Student: The target is a bacterial HTH cro/C1-type domain-containing protein.

Target sequence: MARRANAAPEPEDPHGVSVHLDEVLADRGMTLTELADRVGVTVVNLSVLKNGRAKAVRFSTLTRICRVLECQPGDILRVD

Starting nanobody: QVQLVESGGGLVQPGGSLRLSCAASGSPVSKYVMGWYRQAPGEQRESVASMYRKGGTKYADSVKGRFTISRDNAKNTVALQMNSLKPEDTAVYYCHARRATETEAVDYWGQGTQVTVSS

Here is the predicted structure of the unmutated complex.
Amino acid sequence: MARRANAAPEPEDPHGVSVHLDEVLADRGMTLTELADRVGVTVVNLSVLKNGRAKAVRFSTLTRICRVLECQPGDILRVD
Amino acid sequence: QVQLVESGGGLVQPGGSLRLSCAASGSPVSKYVMGWYRQAPGEQRESVASMYRKGGTKYADSVKGRFTISRDNAKNTVALQMNSLKPEDTAVYYCHARRATETEAVDYWGQGTQVTVSS
């Protein structure tokens, strides 16, 4: 697929998804480090997600997060 | 910080009921994940029931349908209603409060109350 000639890559469009991981963590009394350990990802990767800076999340990762936090994806990811 | 004092333990026959109460002071229970744990002699302490800050609950499989956790924010108490008690429910029951920041978590425990289920 052809890219635009000689232009820097444009940023991706904002995806419009708000992330509420910090609220769920606080509700469950769980630290980000504890979640990272139980899910099997780095704290850095979860921090990027928590702060709304992730461009994507794998469904497998989302499933693990939701199982550890005993919540649904819609408790973490919302479209307002 | 929060201080926790349990009450309501005692001796009861199989099939009976008890209601445990946990009085909290120094901080509102609504700021914590509140829970009940139990420990039988020679065993590790195990979670029995939890209530998350927004009111969601979780129960151990062995007590589902028989035990109910509840919270009274106005009285600053948490209760565990225990119905259909079995000898295997015999243990010291502890009230627990947990609060976490992004990086740290703090746990608070009561001194425990004995529940004995025996014929």

All structures and effects on binding here come from a model's prediction and assessment of the interface, not from measurement.

The first step is V to Y at position 33, numbering each chain sequentially. This CDR1 valine rests against the target's R28. What happens?

Tutor: Predicted affinity decreases. Tyrosine still meets R28 but finds no new partner, so its bulk probably fits less well.

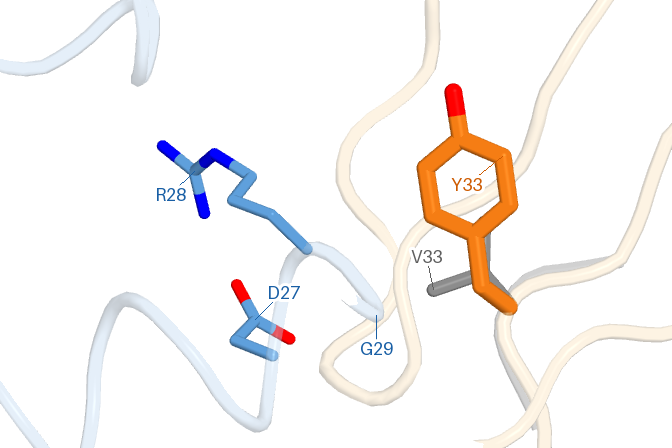
V to Y at position 33, with the old side chain gray, the new one orange and target D27, R28 and G29 blue. Dashes in these pictures mark polar contacts in a single prediction; the text follows the consensus of the predictions, so the two can differ.

Student: In CDR2, Y52 lies against the target's D27 and R28. What about Y to M at position 52?

Tutor: The modelled interaction gets weaker. Methionine touches the same residues, but a flexible chain may cover them less effectively than a flat ring.

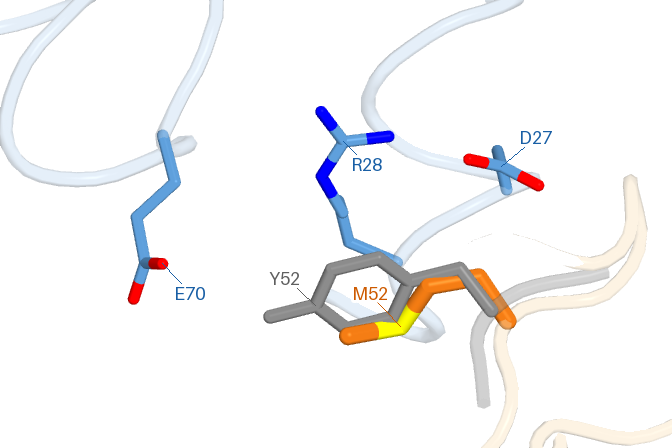
Y to M at position 52, beside target D27, R28 and E70.

Student: And Y to F at position 32, a CDR1 residue with no consistent target contact?

Tutor: Predicted binding is about the same, so Y32 stays. Phenylalanine makes no lasting contact either, suggesting that the hydroxyl matters little.

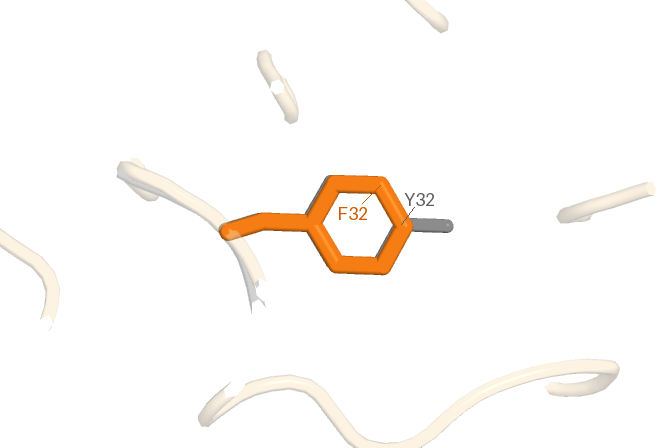
Y to F at position 32, with no target residue close enough to draw.

Student: R53 in CDR2 hydrogen-bonds to the backbone of target A26. It also leans on target D27 and bonds to it through its own backbone. What does R to S at position 53 do?

Tutor: It is predicted to impair binding severely, and the nanobody can no longer be placed reliably. Serine is probably too short to replace arginine's side-chain contacts.

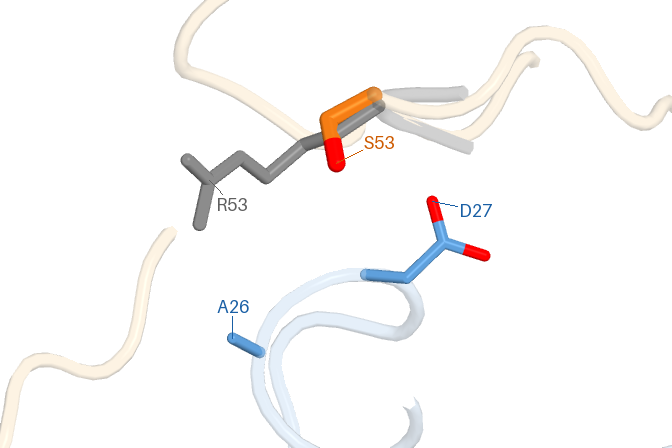
R to S at position 53, overlaid on the earlier pose near target A26 and D27.

Student: What about R to G at position 53, starting from those same A26 and D27 contacts?

Tutor: Predicted affinity decreases sharply, again without a dependable binding arrangement. Glycine could form backbone hydrogen bonds in principle, so the arginine side chain seems to matter, perhaps also by steadying the loop.

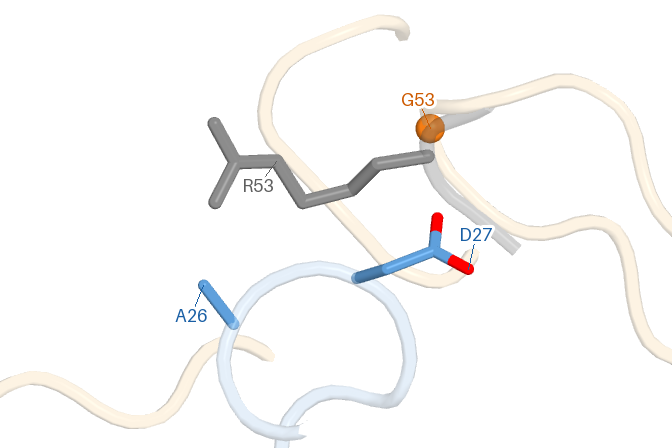
R to G at position 53, overlaid on the earlier pose near target A26 and D27.

Student: E104 in CDR3 only grazes the target's T31. How does E to P at position 104 fare?

Tutor: The mutation is computed to be highly unfavorable, leaving the complex uncertain. So faint a contact doesn't explain that. Proline restricts the backbone and may distort CDR3.

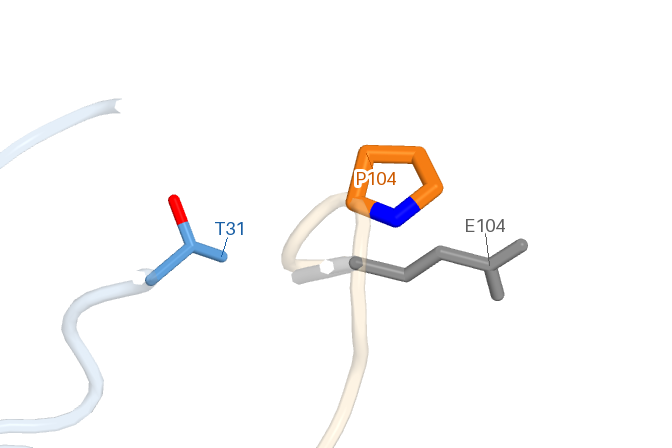
E to P at position 104, overlaid on the earlier pose near target T31.

Student: The next step is Y to W at position 52, where tyrosine contacts target D27 and R28.

Tutor: The modelled interaction gets stronger, and this becomes the best design so far. Tryptophan keeps both contacts and adds target E70, so its larger ring system probably helps by spanning more surface.

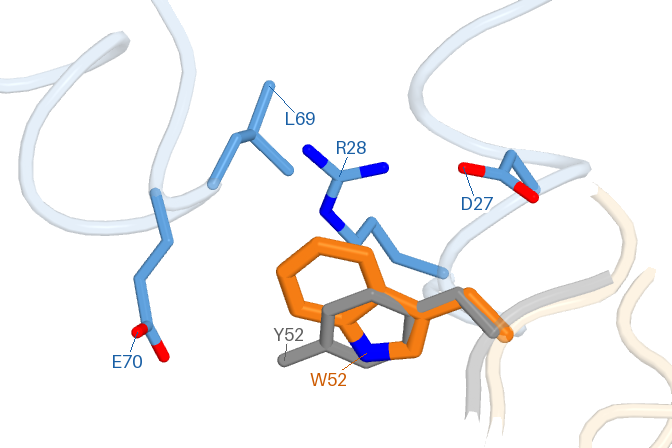
Y to W at position 52, among target D27, R28, L69 and E70.

Student: With W52 touching target D27, R28 and E70, what follows from W to F at position 52?

Tutor: That variant is predicted to bind worse. Phenylalanine retains D27 and R28 but loses E70, suggesting that ring size matters.

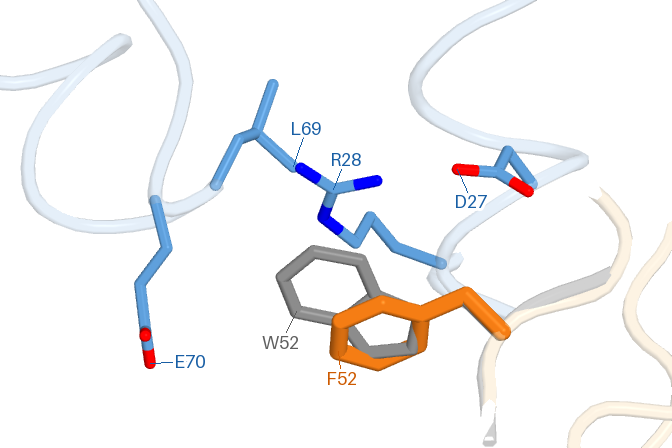
W to F at position 52, among target D27, R28, L69 and E70.

Student: K58 in CDR2 lies along target E70 and forms a salt bridge with it. What about K to Y at position 58?

Tutor: Predicted affinity decreases. Tyrosine still touches E70, but it is neutral, and losing the charge pair is the likely cost.

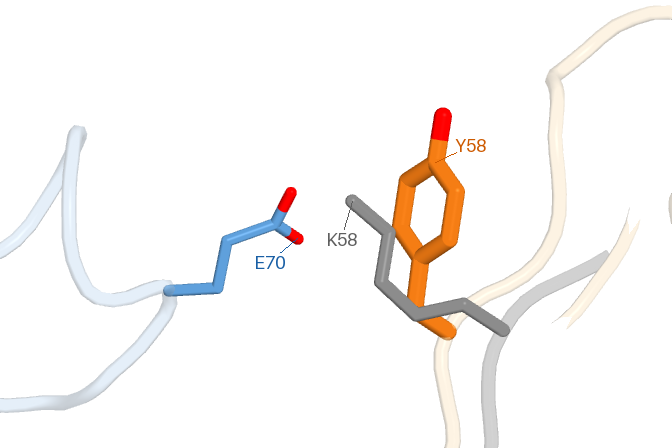
K to Y at position 58, next to target E70.

Student: Back at the valine against target R28, how does V to L at position 33 turn out?

Tutor: It is computed to be unfavorable, although leucine keeps that contact and binder R53 gains one with target A26. As with tyrosine, a larger side chain seems to suit this spot less well.

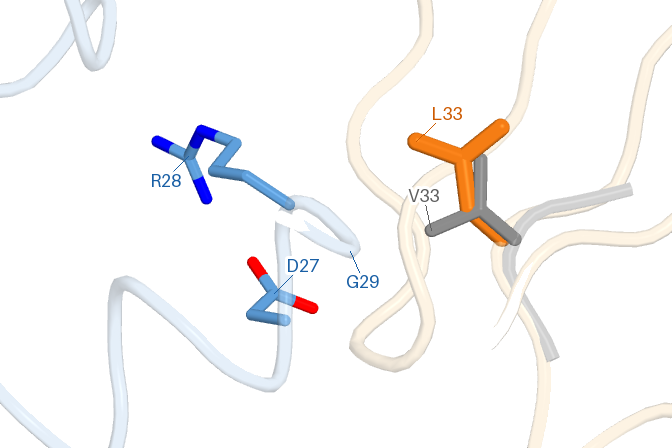
V to L at position 33, facing target D27, R28 and G29.

Student: And W to S at position 52, replacing the rings that meet target D27, R28 and E70?

Tutor: The modelled interaction gets weaker, so W52 stays. Serine touches D27 and hydrogen-bonds to it, but reaches neither R28 nor E70. The polar bond apparently cannot replace broad coverage.

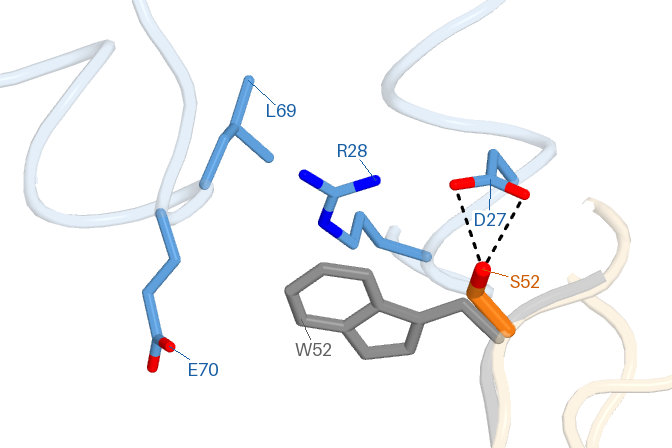
W to S at position 52, among target D27, R28, L69 and E70.

Student: T103 in CDR3 just brushes target T31. What does T to E at position 103 change?

Tutor: Predicted affinity is essentially unchanged, and the mutation is not kept. Glutamate also only skims T31, so its charge probably has little to act on.

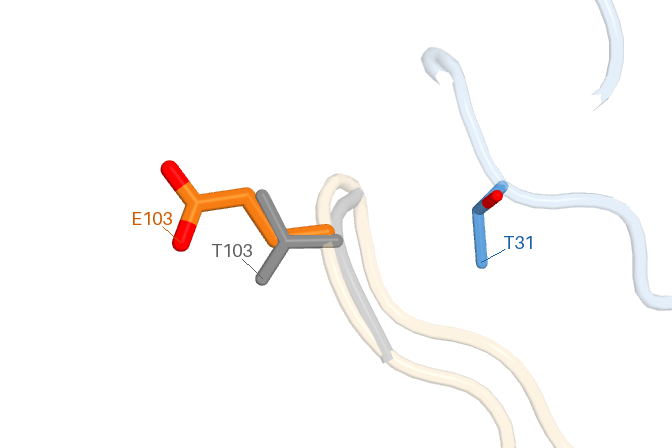
T to E at position 103, near target T31.

Student: A100 in CDR3 sits against G29 and M30 in a target loop. What happens with A to M at position 100?

Tutor: The design is predicted to bind far worse. Methionine keeps those contacts and adds target T31, but binder E102 loses its backbone hydrogen bond with target L32 and its close fit against L32 and K50. The longer side chain may push that stretch of CDR3 away.

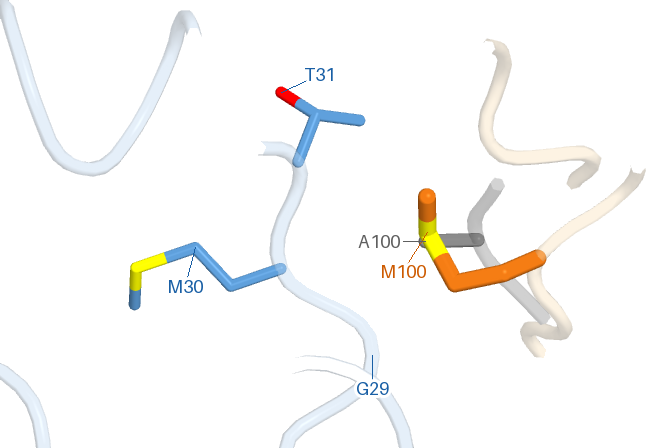
A to M at position 100, alongside target G29, M30 and T31.

Student: K54 in CDR2 touches target D27 and hydrogen-bonds to it through the binder backbone. What about K to Y at position 54?

Tutor: The modelled interaction gets much weaker, with no trustworthy placement on the target. Lysine's positive charge may complement the acidic D27, or the ring may be hard to accommodate.

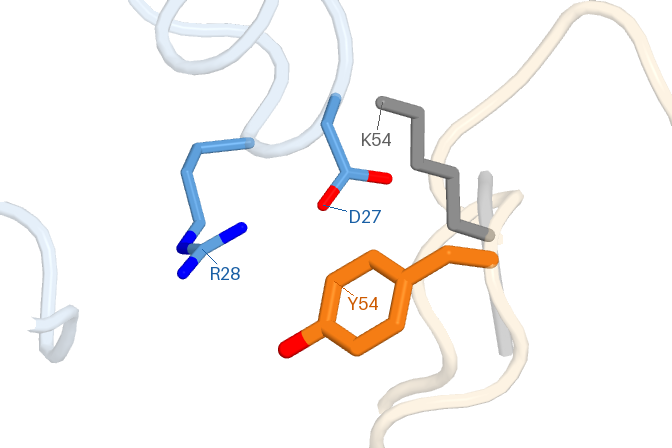
K to Y at position 54, overlaid on the earlier pose near target D27 and R28.

Student: E102 in CDR3 contacts target L32 and K50, with a backbone hydrogen bond to the former and a salt bridge to the latter. How does E to D at position 102 compare?

Tutor: It is computed to be roughly neutral, so E102 stays. The shorter aspartate no longer nestles against K50 but preserves the salt bridge and the L32 interactions, which probably matter more.

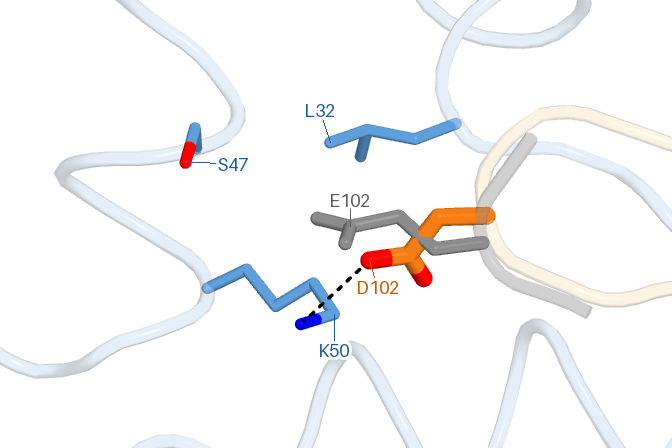
E to D at position 102, with target L32, S47 and K50.

Student: R98 in CDR3 hydrogen-bonds to the backbone of target G29 and pairs with the charge of target E34. What comes of R to L at position 98?

Tutor: Predicted affinity decreases steeply, and no reliable complex emerges. Leucine's hydrocarbon side chain can supply neither interaction, which likely explains the loss.

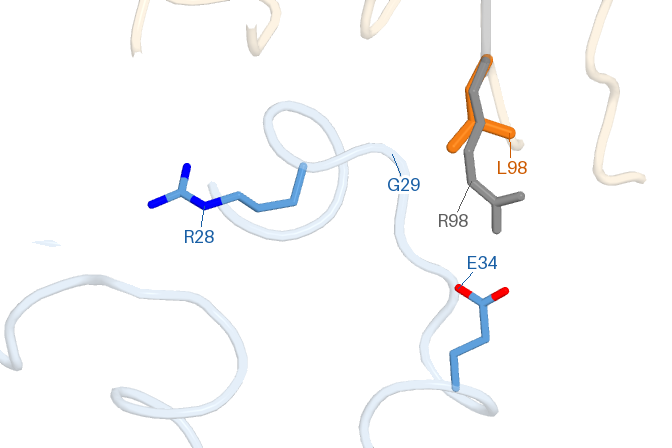
R to L at position 98, overlaid on the earlier pose near target R28, G29 and E34.

Student: T101 in CDR3 makes only glancing contact with target M30 and T31. And T to H at position 101?

Tutor: It is predicted to improve binding, and H101 joins W52 in the best design so far. Histidine itself has no persistent target contact. Binder A100 gains target T31, while E102 loses its close fit against target L32 and K50 but keeps its hydrogen bond and salt bridge. These contacts don't clearly explain the gain; the loop may settle differently.

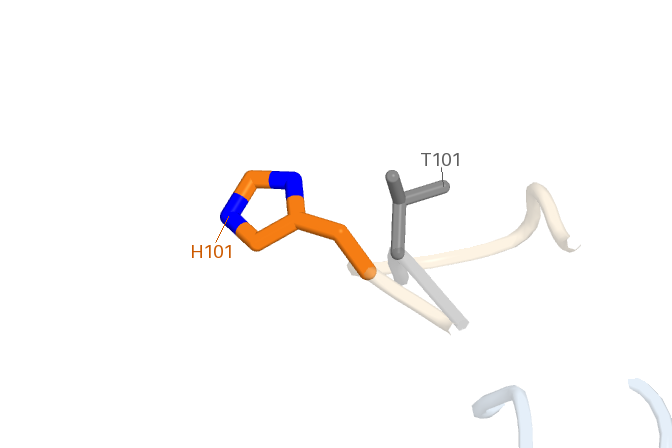
T to H at position 101, with no target residue close enough to draw.

Student: R53 now rests on target D27 and bonds to it through the binder backbone. What does R to W at position 53 do?

Tutor: It is predicted to impair binding greatly. Tryptophan keeps the D27 interactions and also touches target A26, so the contacts don't account for this. Serine, glycine and tryptophan all remove a positive charge near D27, which may be their shared problem.

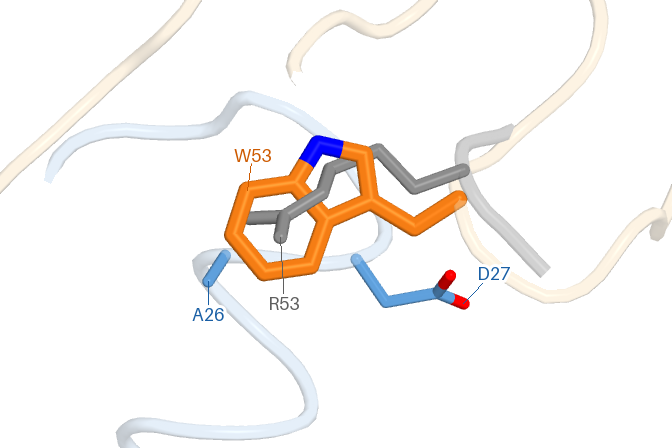
R to W at position 53, beside target A26 and D27.

Student: Which design is best overall?

Tutor: The one carrying Y to W at position 52 and T to H at position 101. It is predicted to bind far better than the starting nanobody, with moderate confidence in the modelled interface.

Final sequence: QVQLVESGGGLVQPGGSLRLSCAASGSPVSKYVMGWYRQAPGEQRESVASMWRKGGTKYADSVKGRFTISRDNAKNTVALQMNSLKPEDTAVYYCHARRAHETEAVDYWGQGTQVTVSS

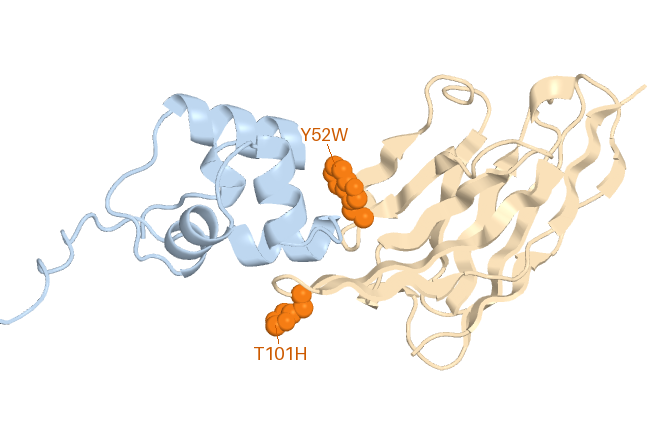
The final complex, with the target pale blue, the binder pale orange and the changed side chains, W52 and H101, as orange spheres.

Student: What does this target want from a binder?

Tutor: The predictions favor gripping the target from D27 to E34, with flanking salt bridges to its K50 and E70. In the binder's CDR2, they favor a broad tryptophan at 52, arginine at 53 and lysine at 54 near target D27, and lysine at 58 opposite target E70. In CDR3, they favor arginine at 98 for target G29 and E34, and either acidic residue at 102 for target K50. Histidine at 101 seems to help indirectly, while positions 32 and 103 tolerate the mutations tried.

They argue against enlarging the binder's compact V33 or A100, shrinking W52, putting proline at 104, or giving up the positive side chains at 53, 54, 58 and 98.